Design review of a minibinder against RuvC

The target is the Holliday junction nuclease RuvC from Coprobacillus cateniformis.

Target sequence: MTKNVSRETKFLKKKPSIQLFLDASTSNTGVVIYEEKSKRILLDDINLSKIKKPLQMKPEDFEKLKFGCIKNYLDTLKNQYFITGVYMEGIFIYPKRLKSSQTLLKLHGFLMSYFIDTPQYFLSPSVIKKNITGDGHAKKETVREILGLKYGYIFPNEDISDAFALFASYHEDIDKNKITVKEEDNERL

Starting binder sequence: MSEEKLKKFLDEKFNEESKEFVLSLVEFLREKFKGVRIEFDPETATLYVYDEDGNRIFEFNLKELIK

Modelled complex:
């Protein structure tokens, strides 16, 4: 009896495990992807700010489009990674600013549902500011300045920097040499 | 090419604001998704976007934007 020992050791294609940090916005969502094993830190954004609503389009249809773009981006991350945790800034609603808060609330509701099977963590703005600057009432500009000085890094924009502030509130031993920008540009034609 | 059909449709049927909206949306999709393929059906005024694996990742009907 000859056993054909072609029993191949099949390694299932394994997605890297990541933690995902989002500065959620329908204008420009800042993104930090932290790869748990490699400790690589990938910076990205979902920049919808250059897309202007045409007058003919209903505001709710434009909002739906932007959520769809965000969903499609997140779908590509789920195809590429195992997301072990999603981290966001907590929302506080002021009664006098209800209209300006409504879009952000809808986006957070969408994200909470989208990640329903993933652990989700929320950190208040004042705690983030206190963690980075020592002052829970610090200006966002001060937070960004201290981050840049502390890590010796020039962030591509303010929204990415704000997502990094959230990330840095959870990770104290950041190796700046592991920070890269996710370069997914197609050549413009 | 389907992108050429889209550009012609935009030039003929859309005002400048709506044309800029579509072009900026396409630019965003190309920036964020590697190897996207864009197809346009002028009969339905529908934009289709596929990733490099052939999955449809975006579908948008442009009919409401026709001038």
């Amino acid at each position: 009896m000859t056993k054909n020992v072609s029993r191949e050791t099949k390694f299932l294609k394994k997605k890297p495990s990541i933690q995902l940090f989002l500065d959620a916005s329908t204008s420009n969502t800042g993104v930090v992807i932290y790869e748990e094993k490699s400790k690589r830190i990938l910076l990205d954004d979902i920049n919808l700010s250059k897309i202007k609503k045409p007058l003919q389009m209903k505001p709710e249809d434009f909002e739906k489009l932007k959520f769809g773009c965000i969903k499609n981006y997140l779908d590509t991350l789920k195809n590429q990674y195992f997301i072990t945790g999603v981290y966001m800034e907590g929302i506080f609603i002021y009664p006098k600013r209800l209209k300006s808060s409504q879009t952000l609330l809808k986006l957070h509701g969408f994200l909470m549902s989208y990640f329903i099977d993933t652990p989700q963590y929320f950190l208040s703005p004042s705690v983030i500011k206190k963690n980075i600057t020592g002052d829970g009432h610090a200006k966002k500009e001060t937070v960004r300045e201290i981050l840049g000085l502390k890590y010796g890094y020039i962030f591509p924009n303010e929204d990415i920097s704000d997502a990094f502030a959230l990330f840095a509130s959870y990770h104290e031993d950041i190796d700046k040499n592991k920070i890269t920008v996710k370069e997914e540009d197609n050549e413009r034609l | 090419m389907s992108e050429e059909k889209l550009k012609k449709f935009l030039d003929e049927k859309f005002n400048e604001e709506s044309k800029e909206f579509v072009l900026s949306l396409v630019e965003f999709l190309r920036e964020k998704f590697k190897g996207v393929r864009i197809e346009f059906d002028p009969e339905t005024a529908t934009l289709y976007v596929y990733d490099e694996d052939g999955n449809r990742i975006f579908e948008f009907n442009l009919k409401e934007l026709i001038k």

All structures here are computed, and every verdict on binding is a prediction from the modeled interface, not a measurement.

The first variant, E31D, is predicted to bind about as well as the starting design. Glu31, in the binder's second helix, only grazes target Glu184, Asp185 and Asn186, and the shorter aspartate just reaches Asn186. One peripheral acid replaces another, and the starting design remains the current lead.

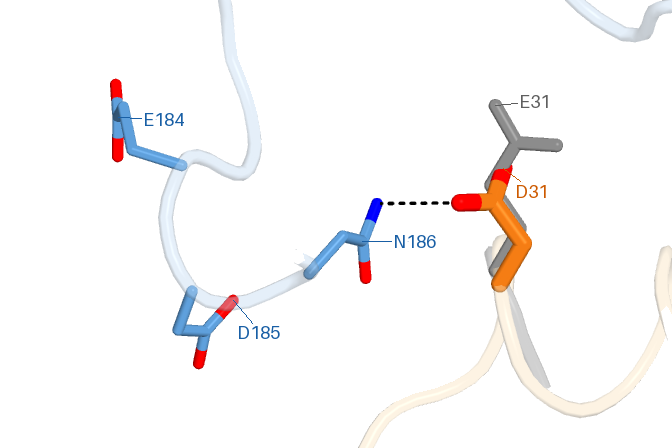
E31D near target Glu184, Asp185 and Asn186, with the old side chain in gray, the new one in orange and target residues in blue. Each close-up shows one of several predicted models, with close polar atoms joined by dashes; some don't hold up in repeat predictions, and the text doesn't count them.

With L29Y, the predicted effect is positive. Leu29, in the same helix, has no steady contact with the target, whereas tyrosine lies against target Cys69 and Asn72 and hydrogen bonds to Asn72. Its longer reach and polar tip plausibly suit this partly polar helix face. The gain comes despite losses elsewhere, including binder Phe28's contact with target Ile51 and binder Phe58's with target Leu65. This variant becomes the current lead.

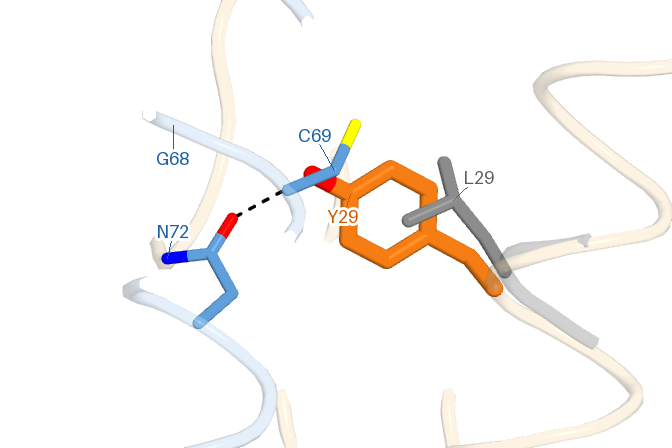
L29Y with target Gly68, Cys69 and Asn72.

L65F leaves predicted binding essentially unchanged. The binder's Leu65, in a loop near its C-terminus, rests against target Pro54, Gln56 and Met57. Phenylalanine keeps that packing but loses a backbone hydrogen bond to Gln56, while binder Phe58 regains target Leu65. The site seems to accept a larger hydrophobic group without rewarding it, and the mutation is not kept.

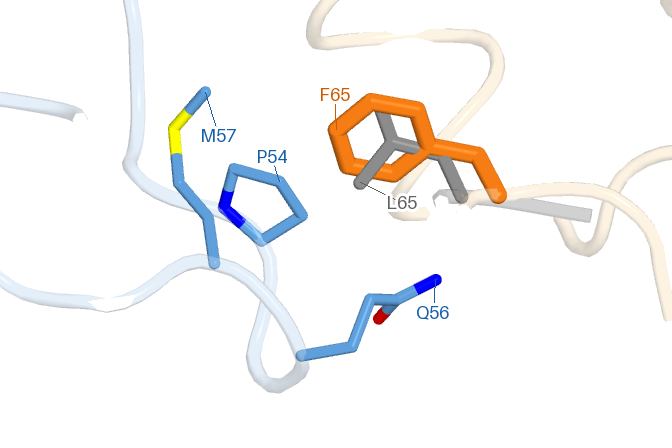
L65F with target Pro54, Gln56 and Met57.

The L65S variant is predicted to bind more weakly. Serine only brushes target Met57, giving up leucine's packing and its backbone hydrogen bond to Gln56. Since phenylalanine also loses that bond at no apparent cost, the missing nonpolar bulk is the likelier cause. Leucine stays.

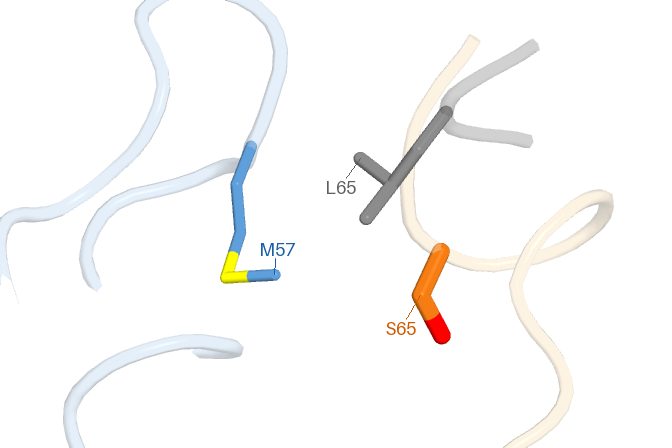
L65S near target Met57, with the old binder laid onto the new pose.

Combining S2G, L23E and L65F has a neutral predicted effect. Binder positions 2 and 23, in the first and second helices, make no steady target contact before or after. Phe65 again covers target Pro54, Gln56 and Met57 without the backbone hydrogen bond, much as it does alone. The current lead stands.

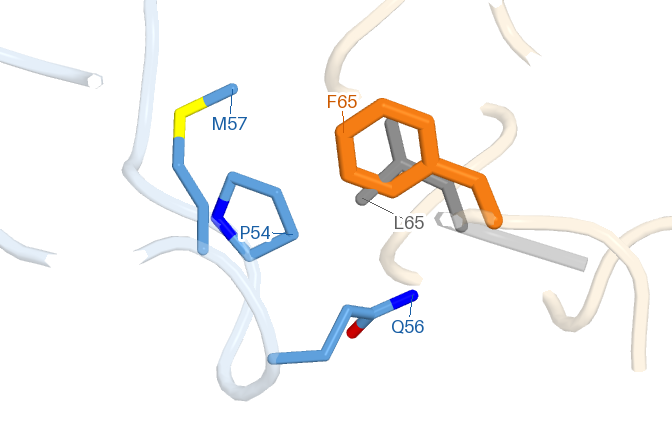
The L65F mutation of this variant, with target Pro54, Gln56 and Met57.

S18P also makes little predicted difference. Ser18, early in the binder's second helix, is in only marginal contact with target Pro54 and Gln56, and proline has no steady contact at all. Proline often disrupts helices but is easier to accommodate near their start, which may apply here. Neighboring contacts rearrange with no net benefit, and serine is retained.

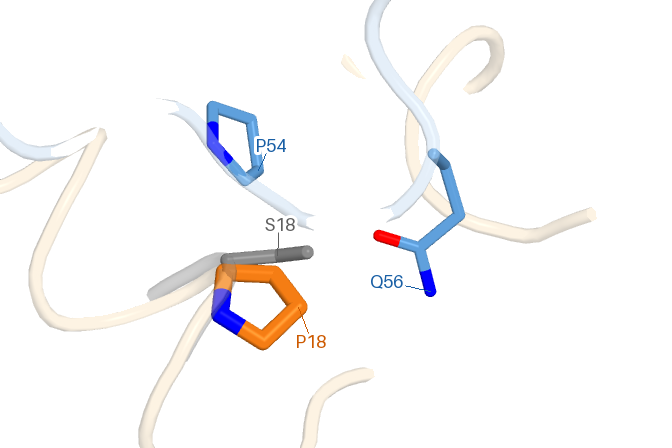
S18P near target Pro54 and Gln56.

For F21N, E31K and L65F together, the predicted effect is strongly negative. Phe21, on the binder's second helix, sits in a hydrophobic patch formed by target Ile51, Pro54, Met57, Phe62 and Leu65. Asparagine leaves that patch, instead touching target Lys52 and hydrogen bonding to its backbone. Lys31 brings a like charge near target Lys50, Phe65 retains Pro54 and Met57, and binder Glu17 loses its hold on target Pro54 and Leu55. L65F is neutral alone, so losing the Phe21 ring is the most plausible cause, although charge repulsion may contribute. The variant is dropped.

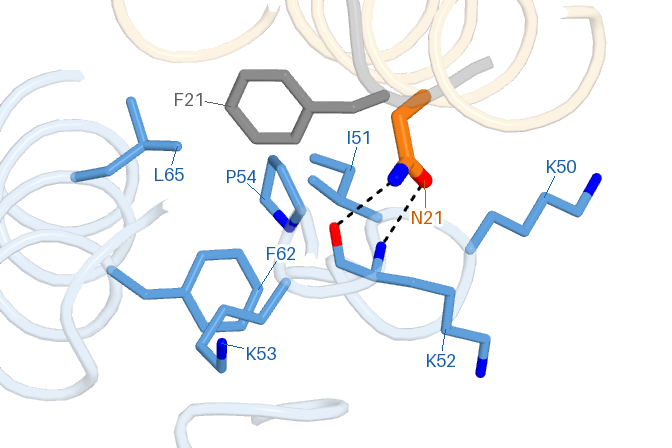
F21N with target residues including Ile51, Lys52, Pro54, Phe62 and Leu65.

The variant carrying L10M, I57L and F58L is predicted to bind more tightly. Position 10, in the binder's first helix, stays clear of the target. On the binder's third strand, Ile57 makes a backbone hydrogen bond to target Asn72, whereas Leu57 packs against that residue. Phe58 skims target Leu65 and Asn72, and Leu58 skims only Leu65. These small changes do not readily explain the gain, and no single mutation can be credited. All three enter the current lead, alongside Tyr29.

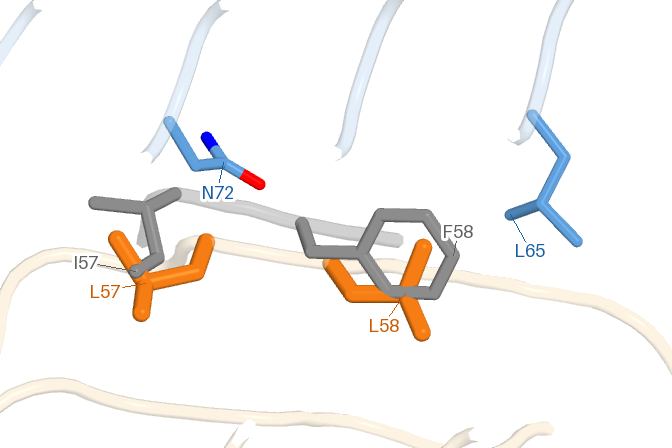
I57L and F58L with target Leu65 and Asn72.

F33Y, K34F and E64K together have a negative predicted effect. Phe33, in the loop after the binder's second helix, nestles against target Asn72, Tyr73 and Thr76. Tyrosine hydrogen bonds to Thr76 and to the backbone of Asn72 and Tyr73, but keeps packing only with Asn72. Position 34 loses its faint contact with target Glu187 and Arg188. Lys64 removes the like-charge pairing of binder Glu64 with target Asp61, but also gives up packing with target Met57. The new hydrogen bonds may not repay the lost packing, and none of these mutations is adopted.

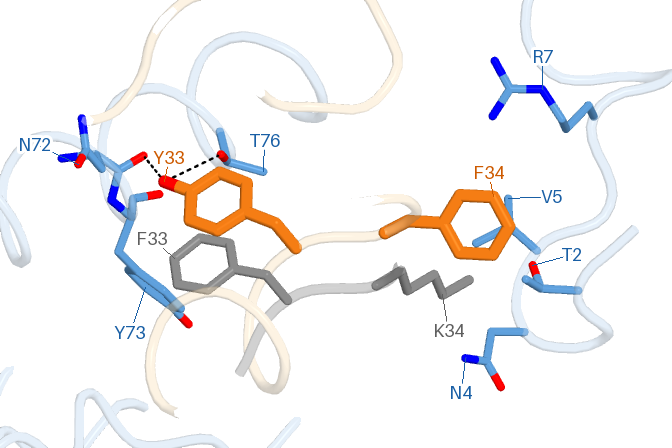
F33Y and K34F with target residues including Asn72, Tyr73 and Thr76.

With E17F, F33W and K34N, the binder is predicted to bind much more weakly. Glu17, near the start of its second helix, lies against target Pro54 and hydrogen bonds to the backbone of Leu55, while phenylalanine contacts Met57 instead. Trp33 keeps only target Thr76, and Asn34 has no steady partner. The pose shifts, separating binder Phe21 from target Met57 and Phe62, and binder Leu25 from target Ile51. The bulky new rings may displace the helix from its hydrophobic seat, though their separate effects are unknown. The current lead is unchanged.

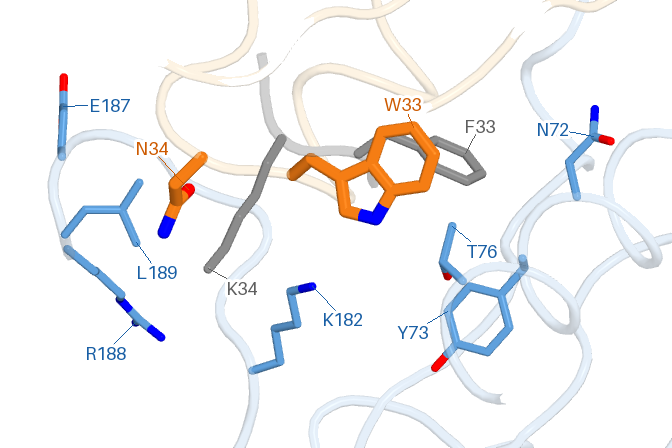
F33W and K34N with target residues including Asn72, Tyr73, Thr76, Glu187 and Arg188.

D53N is neutral in the prediction. This binder loop position has no steady target contact as either aspartate or asparagine, so removing its charge would be expected to matter little. A hydrogen bond appears between binder Glu64 and the backbone of target Lys58, without a clear benefit. Asp53 stays.

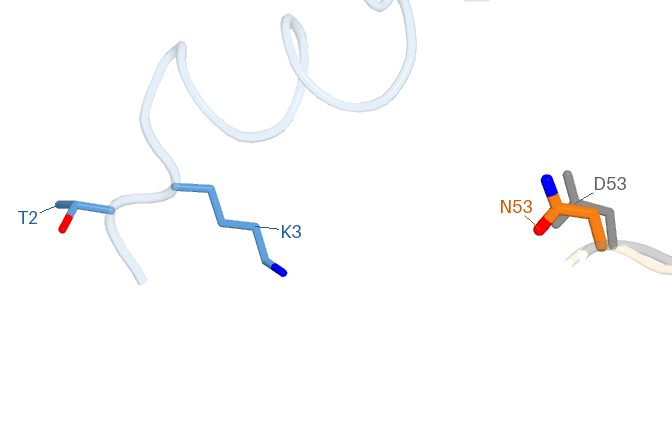
D53N with target Thr2 and Lys3.

Predicted binding also holds level with E64R. Glu64, in the binder's C-terminal loop, touches target Met57 but sits near the like-charged Asp61. Arginine loses the Met57 contact and ends up near target Lys58. With both charges present on this part of the target, the reversal seems to exchange one repulsion for another, and it is not carried forward.

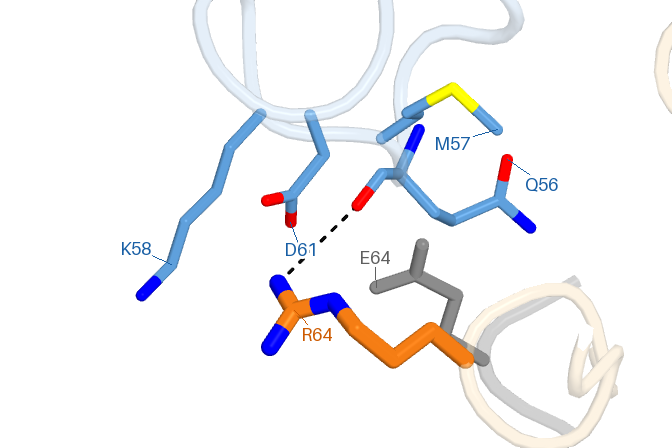
E64R with target Gln56, Met57, Lys58 and Asp61.

F21Q, R30D and L65N together are predicted to weaken binding sharply. Gln21 hydrogen bonds to the backbone of target Lys52 and touches Lys52 and Pro54, but abandons Ile51, Met57, Phe62 and Leu65. Asn65 loses leucine's packing with target Pro54 and Met57, while binder position 30 has no steady contact either way. New contacts from the helix to target Lys52 do not compensate. The result fits the earlier polar substitutions at 21 and 65, suggesting that both need nonpolar side chains. The variant is set aside.

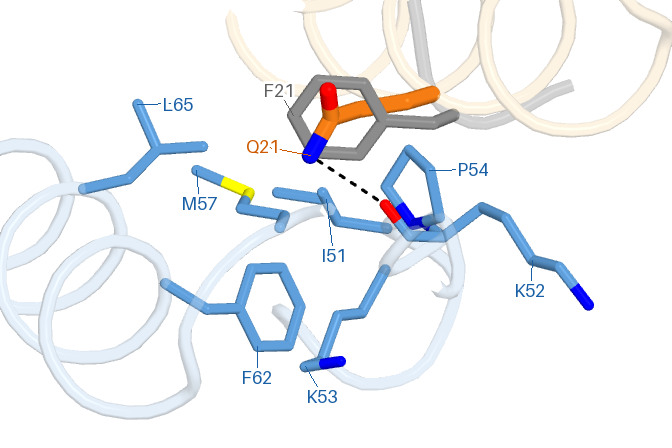
F21Q with target residues including Ile51, Lys52, Pro54, Met57, Phe62 and Leu65.

F60E produces no clear predicted change. Phe60, on the binder's third strand, leans against target Met57 and Leu65, which glutamate scarcely reaches. Binder Leu25 also loses target Ile51. The contacts would suggest a penalty and do not explain its absence, but Phe60 appears more dispensable than Phe21. The current lead keeps phenylalanine.

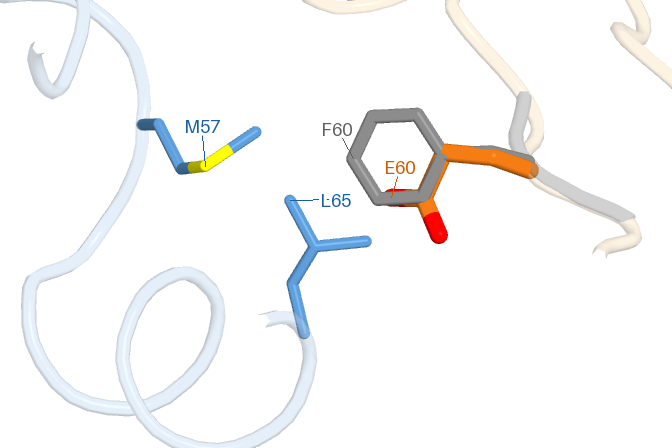
F60E with target Met57 and Leu65.

The combination of E17Q, F33Y and E64K is predicted to bind more weakly. Gln17 preserves the hydrogen bond to the backbone of target Leu55 and shifts its packing from Pro54 to Leu55. Tyr33 again trades packing with target Tyr73 and Thr76 for hydrogen bonds, and Lys64 again loses target Met57. Both variants containing F33Y and E64K fall behind. Because arginine at 64 is neutral, Tyr33 is the stronger suspect, although it is never tested alone. These mutations are discarded.

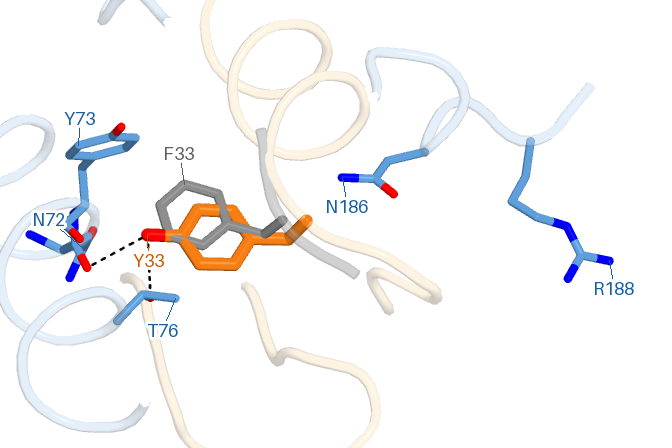
F33Y with target residues including Asn72, Tyr73 and Thr76.

For E17Y, E31D and F60L, the predicted effect is negligible. Tyr17 loses the hydrogen bond to the backbone of target Leu55 and only grazes Pro54 and Leu55. Asp31 withdraws from the like-charged target Glu184, Leu60 retains just a light touch on target Leu65, and binder Phe28 regains target Ile51. Gains and losses may cancel, and the current lead stays. An aromatic residue at 17 can apparently be tolerated, which points tentatively to Trp33 in the earlier pose shift.

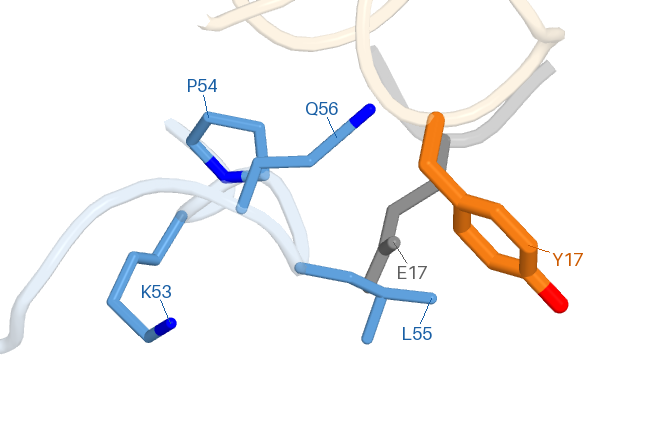
E17Y with target Lys53, Pro54, Leu55 and Gln56.

K34E leaves the prediction about where it was. The binder's loop residue Lys34 is only loosely in contact with target Glu187 and Arg188, and glutamate has no steady partner. Charge seems unimportant at this edge of the interface, and lysine is kept.

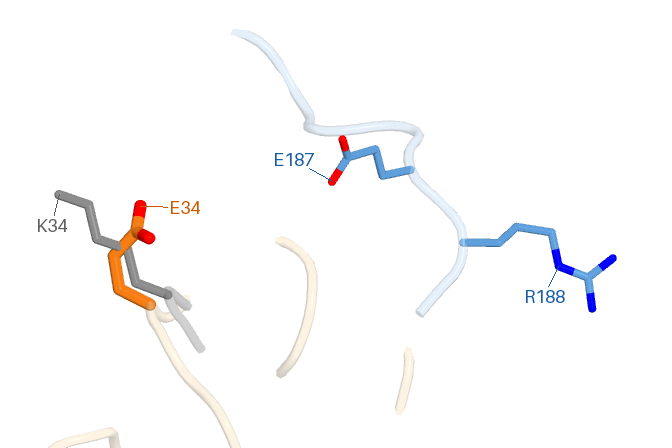
K34E near target Glu187 and Arg188.

With R30Y, L58F and L65I, the predicted effect is negative. Tyr30, on the binder's second helix, gains faint contact with target Glu187 and Leu189 where arginine had no steady partner. Phe58 sits more firmly against target Leu65 than leucine does, and Ile65 preserves packing with target Pro54 and Met57. The contacts do not account for the decline. L58F undoes part of an earlier favorable combination, which hints at a preference for leucine there without isolating it. The variant is not adopted.

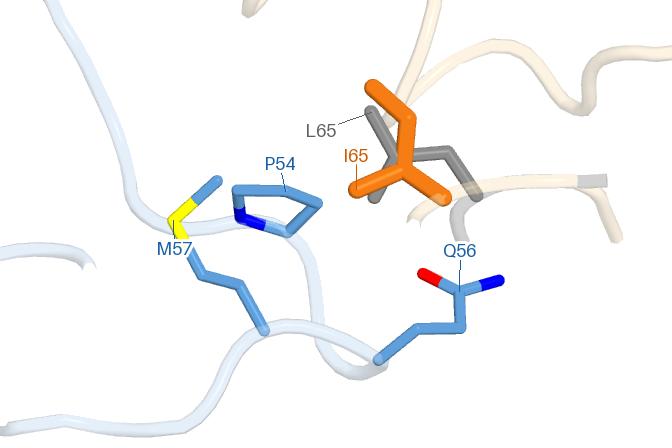
L65I with target Pro54, Gln56 and Met57.

The best design overall carries L10M, L29Y, I57L and F58L. It is predicted to bind much more tightly than the starting design, and its interface is modeled with confidence.

Final binder sequence: MSEEKLKKFMDEKFNEESKEFVLSLVEFYREKFKGVRIEFDPETATLYVYDEDGNRLLEFNLKELIK

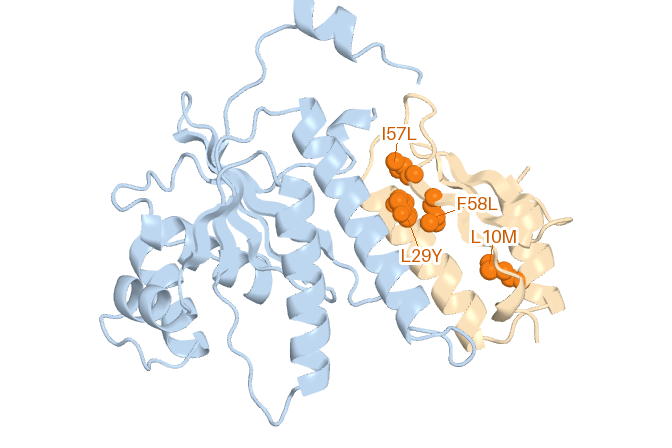
The final complex, with the target in pale blue, the binder in pale orange and side chains that differ from the start as orange spheres.

The predictions favor a binder whose second helix covers the target's hydrophobic surface. Binder Phe21 appears central, its ring meeting target Ile51, Pro54, Met57, Phe62 and Leu65. Binder position 65 needs nonpolar bulk against target Pro54 and Met57, with leucine and phenylalanine performing alike. Farther along the helix, Tyr29 gives the only gain traced to a single mutation, combining packing against target Cys69 and Asn72 with a hydrogen bond to Asn72. Phenylalanine looks the safest choice at binder position 33, against target Asn72, Tyr73 and Thr76. Leu57 and Leu58 are favored only as a set with Met10.

Other binder contacts persist but are never varied: Ser24 and Leu25 against target Ile51, Phe28 against target Ile46, Leu48 and Cys69, and Lys32 in salt bridges with target Asp44 and Asp45. Binder positions 17, 18, 31, 34, 53, 60 and 64 each tolerate some substitution without predicted gain. The predictions argue against polar side chains at 21 and 65 and, less certainly, tyrosine or tryptophan at 33. Variants that exchange hydrophobic packing at 21 or 33 for new hydrogen bonds are consistently predicted to bind more weakly.